Reading a minibinder design run against a SiaC family domain

An arginine in a loop near the C terminus is the landmark of the surface discussed here, lying just past a strand rich in isoleucine and valine. The target is a SiaC family regulatory phosphoprotein domain-containing protein from Cytophagales, possibly just one domain of it, and the binder is a 65-residue miniprotein. All structures and binding effects below come from computation, and none is measured.

Target sequence: MKNLFQAPGSYTPYVSLDQNGKFEIKGESNMEYPQQFFEPIFDWLEKFIAESKLPIQFDVKMRYYNTGTSRTLFEIFSLLEKSDSPVAVNWYASTRDTDMIDDGDGFQEDFPSLNFNVIIQREVAYE

Starting binder: GMKKYYVIRKKPDGTVQLIPVKDIEEFIKWVEENVDKEDPDVWFLSTLNAEEVKEFAEKILEKLQ

Structure prediction before any mutation:
Amino acid sequence: MKNLFQAPGSYTPYVSLDQNGKFEIKGESNMEYPQQFFEPIFDWLEKFIAESKLPIQFDVKMRYYNTGTSRTLFEIFSLLEKSDSPVAVNWYASTRDTDMIDDGDGFQEDFPSLNFNVIIQREVAYE
Amino acid sequence: GMKKYYVIRKKPDGTVQLIPVKDIEEFIKWVEENVDKEDPDVWFLSTLNAEEVKEFAEKILEKLQ
């Protein structure tokens, strides 16, 4: 399978899905209708989980996202739980972003079978 | 597994300091009492898998070199 790459746009995040199991999403997601943007990401992830035995490391560095993207992230983590291989999710948040810290904490509690880590830094590289 | 909370700090001599804390409240309090905003290598971690925390911390901090 080929790697998936989405350059960042005005309302859409950077996405990098590497067939070596290293995944990254970063920046901002403020789409009214995120389904079209995320559909190929879901399709790629489903294929990777079905075909690969490599461990997954998913780095999440979101400066902002709306409710629609929040639901999509929940669905992505639910899909990753189906992997037979180890999955680590690294959720990054700035020390000054208490909402993002709370969101990471909530997702961690929602997905106890994932190795979900909340990483808090002074400065997060969103770009 | 149960949530584990750590303060992860890279000391000026390059060594990694792991300080376990009980919960999010103690984590925030420790940061407020001990972290100078001029300290550039402070990282905080909350994890459900504590067995590999040191190895994980070293991998994260390696990118700061």

The starting binder has no reliably predicted position on the target. Each round makes one or more substitutions in the parent sequence, meaning the best design so far, and is judged against it.

Round 1. The interaction made by the F44M variant, altered in the binder's third strand, is predicted to lose strength against the parent sequence. Methionine keeps the position hydrophobic but replaces a rigid ring with a flexible chain. Neither version docks convincingly, so no particular contact can be blamed, and F44 stays.

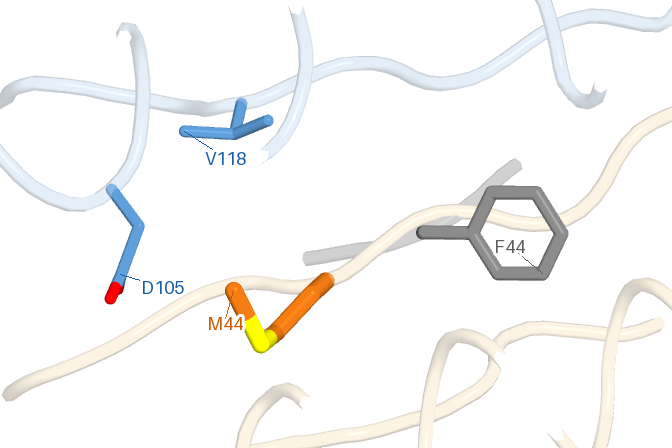
F44M near target D105 and V118, with the old binder laid onto the new pose; the old side chain is gray, the new one orange and target residues blue. Dashes in these pictures mark polar contacts in a single prediction; only those that persist from model to model count as bonds in the text.

Round 2. On this prediction, F44P at the same position would make binding weaker. Proline has no backbone NH to donate and generally fits poorly in a strand, which may count against it. With the placement still uncertain, that is only an inference from general chemistry. The substitution is dropped.

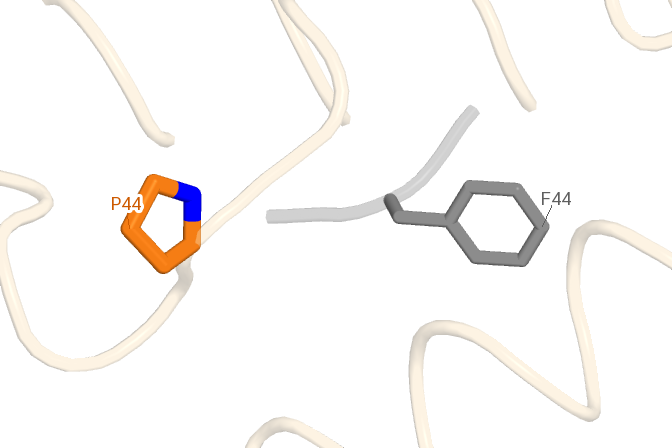
F44P, with the old binder laid onto the new pose and no target residue close enough to draw.

Round 3. The binder receives F44Y, and the computed outcome is a decline. Tyrosine keeps the ring and adds only a hydroxyl, yet even this conservative change does not help. Again there is no trustworthy complex to explain the result, and phenylalanine remains.

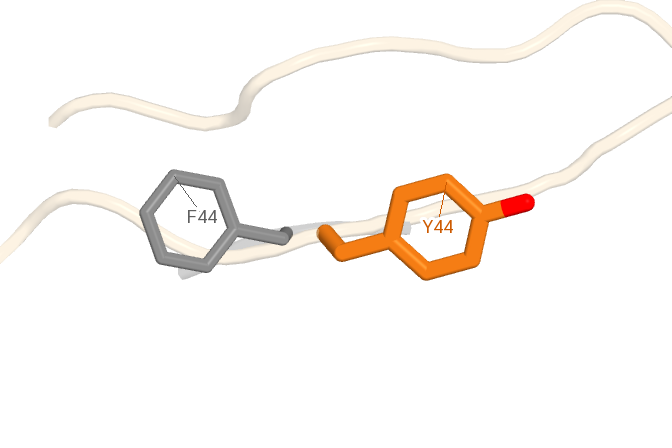
F44Y, with the old binder laid onto the new pose and no target residue within drawing range.

Round 4. The L45N variant, changed one position along the same strand, has a modelled interaction weaker than that of the parent sequence. Asparagine is polar and less suited to strands than leucine, so it might unsettle the binder's sheet. The docking is too uncertain to check that idea, and L45 is kept.

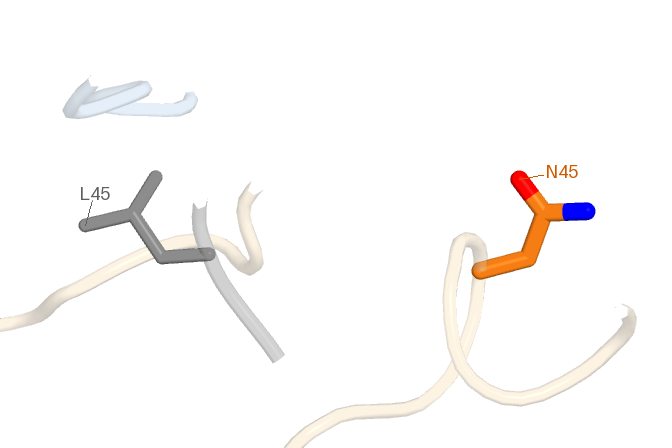
L45N, with the old binder laid onto the new pose and no target residue near enough to show.

Round 5. Together, Y5L in the first strand, D39G in a loop and F56K in the second helix are predicted to make binding weaker. The set removes two aromatic rings, loosens a loop and raises the net charge. No dependable binding mode emerges and the effects cannot be separated, so the starting binder remains the parent sequence.

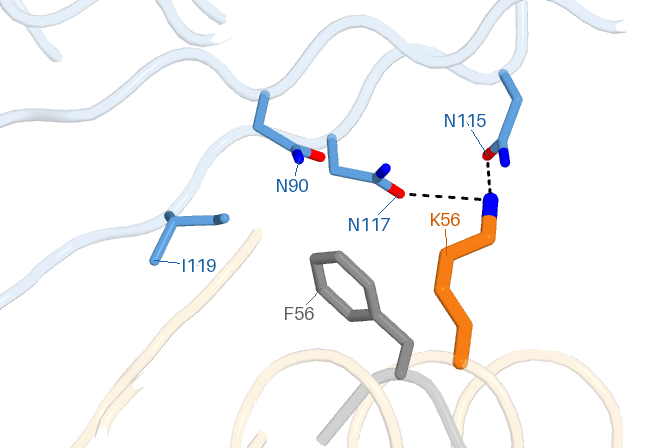
F56K with target N90, N115, N117 and I119.

Round 6. The substitution is D36P, in the loop ahead of the binder's third strand, and the predicted outcome is an improvement. The complex now has a credible arrangement, in which the backbone of P36 hydrogen bonds to target R122. Proline restricts the backbone while leaving its carbonyl free to accept a hydrogen bond, so it plausibly holds the loop in a shape that suits the arginine. D36P is carried forward.

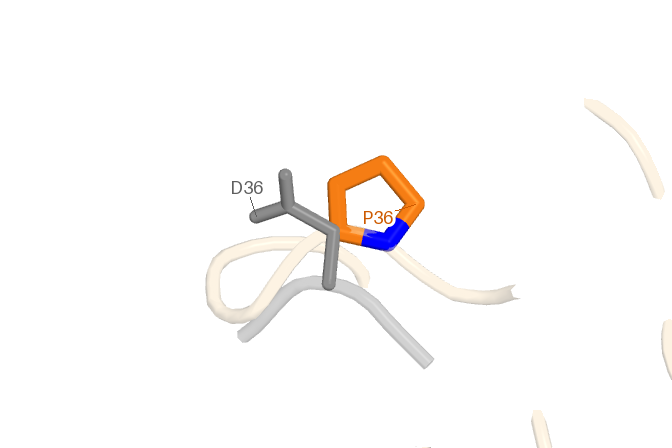
D36P, with the old binder laid onto the new pose and no target residue close enough to draw.

Round 7. With P40R, further along that loop, the computed interaction loses a great deal of strength against the parent sequence. P40 makes no persistent contact with the target, but with arginine there the whole binder loses its well-defined placement. The contacts do not say why; this version of the binder may depend on the stiffness of that proline. P40R is not kept.

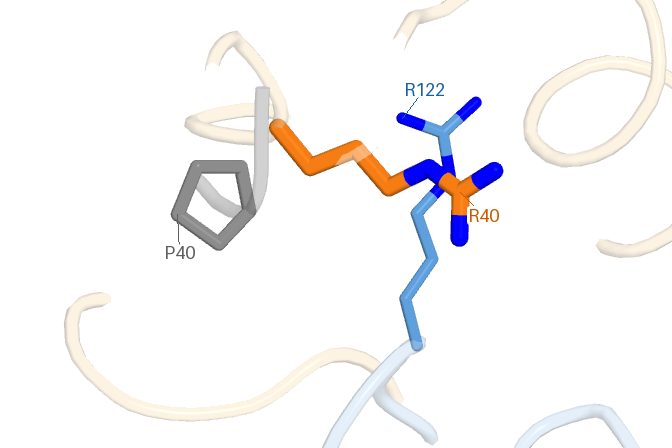
P40R near target R122, with the variant laid onto the earlier design's pose.

Round 8. W43F in the third strand, L48N in the following loop and F56L in the second helix are together expected to make binding stronger. F43 rests against target I119 and Q121, as the tryptophan does. L48 leans on target Q108 and P112, whereas N48 hydrogen bonds to the backbone of target L114. F56 covers target N90, N117 and I119, while the smaller L56 keeps to N117. Trimmer side chains may let the binder settle better against the target strand, but no single substitution can take the credit. All three enter the parent sequence.

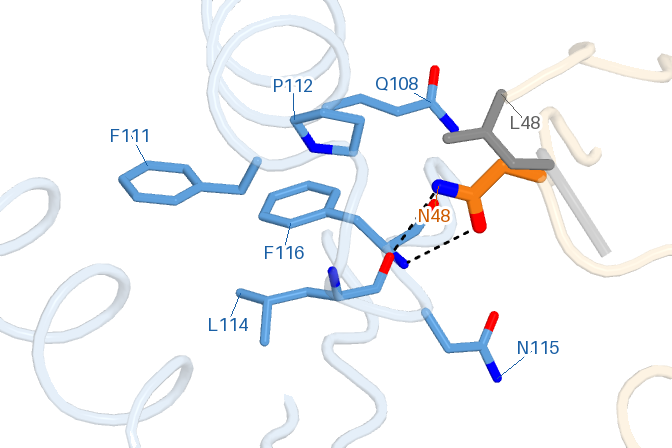
L48N with target Q108, F111, P112, L114, N115 and F116.

Round 9. Next comes K37Q, beside P36, and predicted binding is essentially unchanged. Lysine and glutamine both hydrogen bond to target R122 through the backbone. That bond does not involve the side chain, which probably explains why removing the charge matters so little. The parent sequence keeps K37.

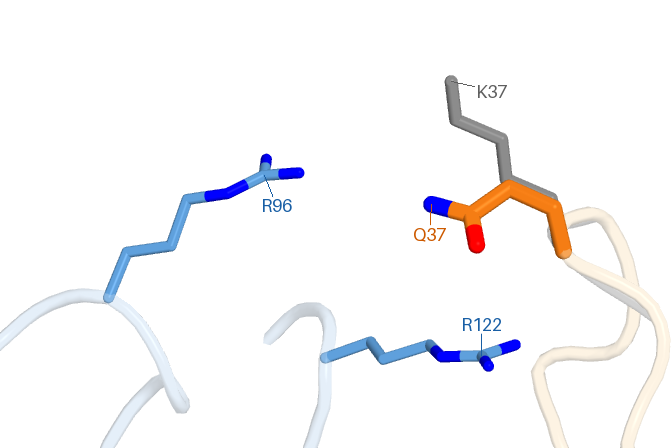
K37Q with target R96 and R122.

Round 10. P40R is tried on the current parent sequence, and the modelled interaction gains strength. Where proline has no lasting contact, R40 forms a salt bridge with target E123, a natural partner for a long, positively charged side chain. The only differences from round 7 are W43F, L48N and F56L, which may seat the binder well enough for the arginine to be useful. The value of a substitution can thus reverse with its background. R40 is carried forward.

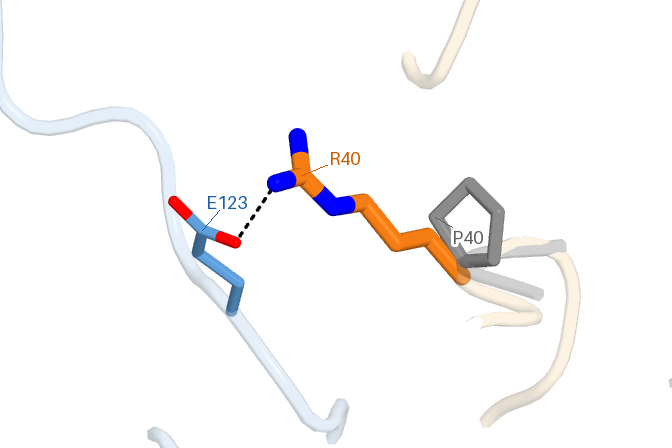
P40R with target E123.

Round 11. On this prediction, R40Y and N49P, both in loops, combined with L56A in the second helix would make binding much weaker. Y40 gives up the salt bridge to target E123, P49 loses the contact N49 makes with target N115, and A56 no longer reaches target N117. The binder shifts, and K37 loses its backbone bond to target R122. Binder K3 moves from target Q108 to a salt bridge with D105, which binder Y5 also touches and hydrogen bonds. These new contacts apparently cannot make up for the losses, though the blame cannot be divided among the substitutions. The set is discarded.

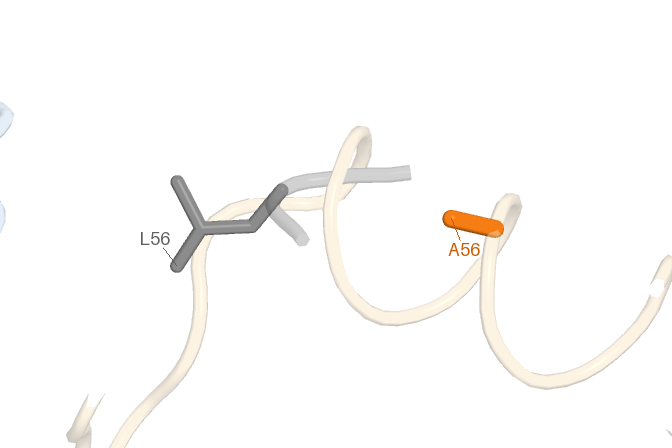
L56A, with the old binder laid onto the new pose and no target residue near enough to show.

Round 12. The binder takes V35W and N48G in loops and I60V in the second helix, and the computed outcome is a steep decline. W35, despite its bulk, only grazes target R122, as valine does. G48 loses the hydrogen bond to the target L114 backbone and just brushes Q108, while V60 still sits against target I119. Elsewhere, the binder's K37 bond to R122, R40 salt bridge to E123 and N49 contact with N115 all disappear. Both loops seem disturbed, but which substitution is responsible is unresolved, and none is kept.

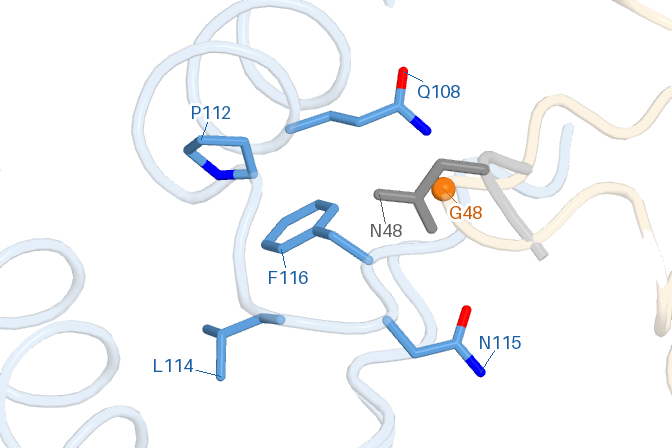
N48G with target Q108, P112, L114, N115 and F116.

Round 13. The K37P variant is predicted to bind more strongly than the parent sequence. P37 keeps the backbone hydrogen bond to target R122, and binder N48 actually loses its bond to target L114, so added contacts do not explain the gain. Since lysine and glutamine perform alike here, the likely advantage is shape: a second consecutive proline may hold the loop ready for the arginine. K37P joins the parent sequence.

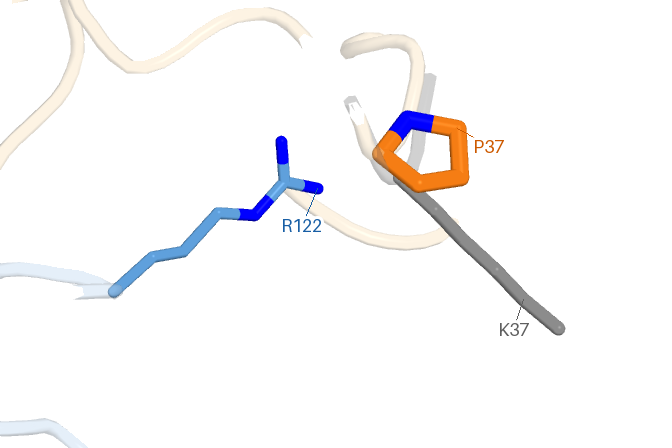
K37P with target R122.

Round 14. P36K, in the same loop, would make binding far weaker according to the model. K36 still bonds to target R122 through its backbone, but neighboring V35 loses both its backbone bond and its packing with that arginine. Binder L45 gains contact with target N117, and N48 bonds to the backbone of target L114 and F116, without rescuing the design. Proline outperforms both aspartate and lysine here, which supports the inference that it organizes the loop. P36 stays.

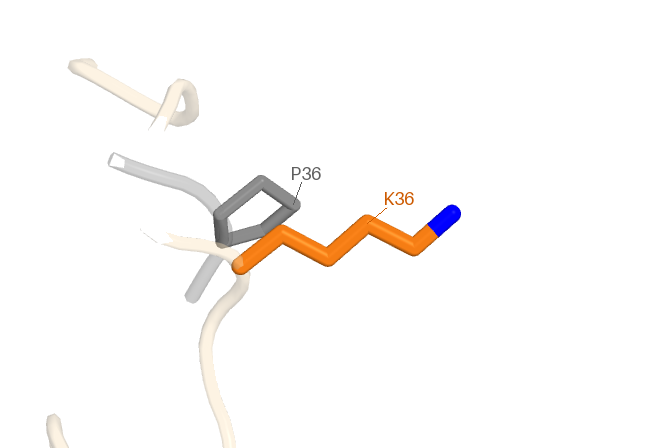
P36K, with no target residue close enough to draw.

Round 15. The change is F27R, in the binder's first helix, and the predicted outcome is a large decline. Both side chains make only glancing contact with target T95 and I120. However, binder I24 comes off I120 and V35 loses its hydrogen bond and packing with R122, while N48 gains bonds to the target backbone at L114 and F116. The phenylalanine may support the hydrophobic packing that positions this helix and the next loop, a job that a charged residue does poorly. F27 is retained.

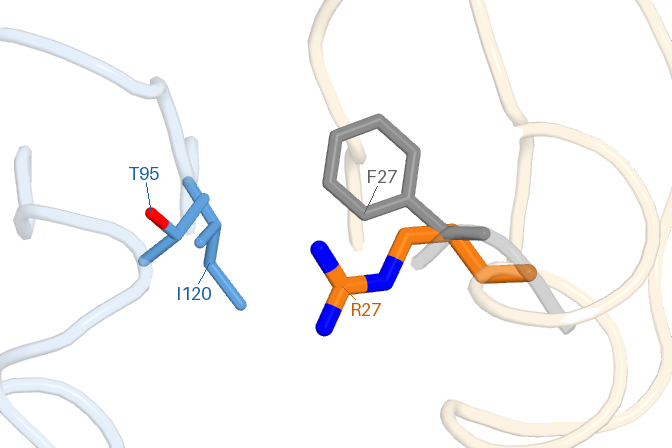
F27R with target T95 and I120.

Round 16. The modelled interaction of the L64Y variant, altered near the end of the second helix, loses strength against the parent sequence. L64 hardly reaches target Q121, whereas Y64 lies against target Y92 and Q121 and hydrogen bonds to the latter. Binder N48 also regains its bond to target L114, but V35 stops packing against R122. The larger ring may nudge the binder away from its best fit at the arginine, so a locally richer interface need not be a better one. L64 stays.

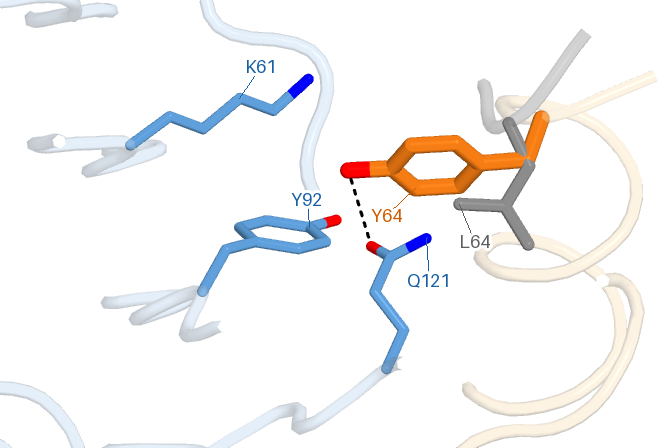
L64Y with target K61, Y92 and Q121.

The best design overall comes from round 13 and carries D36P, K37P, P40R, W43F, L48N and F56L. It is predicted to bind far better than the starting binder, with a confidently modelled interface.

Final binder: GMKKYYVIRKKPDGTVQLIPVKDIEEFIKWVEENVPPEDRDVFFLSTNNAEEVKELAEKILEKLQ

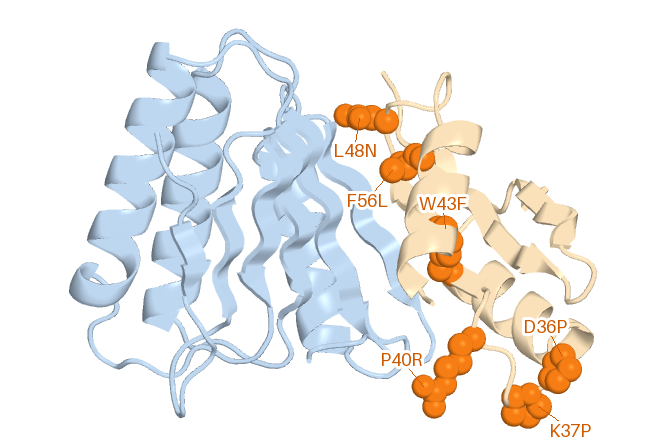
The whole final complex, with the target pale blue, the binder pale orange and side chains that differ from the start as orange spheres.

The predictions favor a binder that pairs a strand with the target's own, here through backbone hydrogen bonds from binder F44 to target I120 and from S46 to V118. Hydrophobic side chains flank that pairing: binder I24 and F44 on I120, F43 and I60 on I119, and L56 against N117. Small hydroxyl residues suit the polar neighbors, with binder S46 bonding to target Q108 and T47 to N117. Most of these positions are not varied on their own in a reliable complex, so their roles are read from the model.

At target R122, the predictions favor a stiff loop that offers its backbone, as binder V35, P36, P37 and D39 do, with proline preferred at 36 and 37. Around the edges they favor positive charges facing the target's acids: binder K3 with E109, K63 with D59 and, given the right background, R40 with E123. They disfavor replacing P36 with lysine, putting arginine in place of F27 or enlarging L64 to tyrosine. In each of those cases, contacts gained elsewhere come with a looser hold on R122 and weaker predicted binding.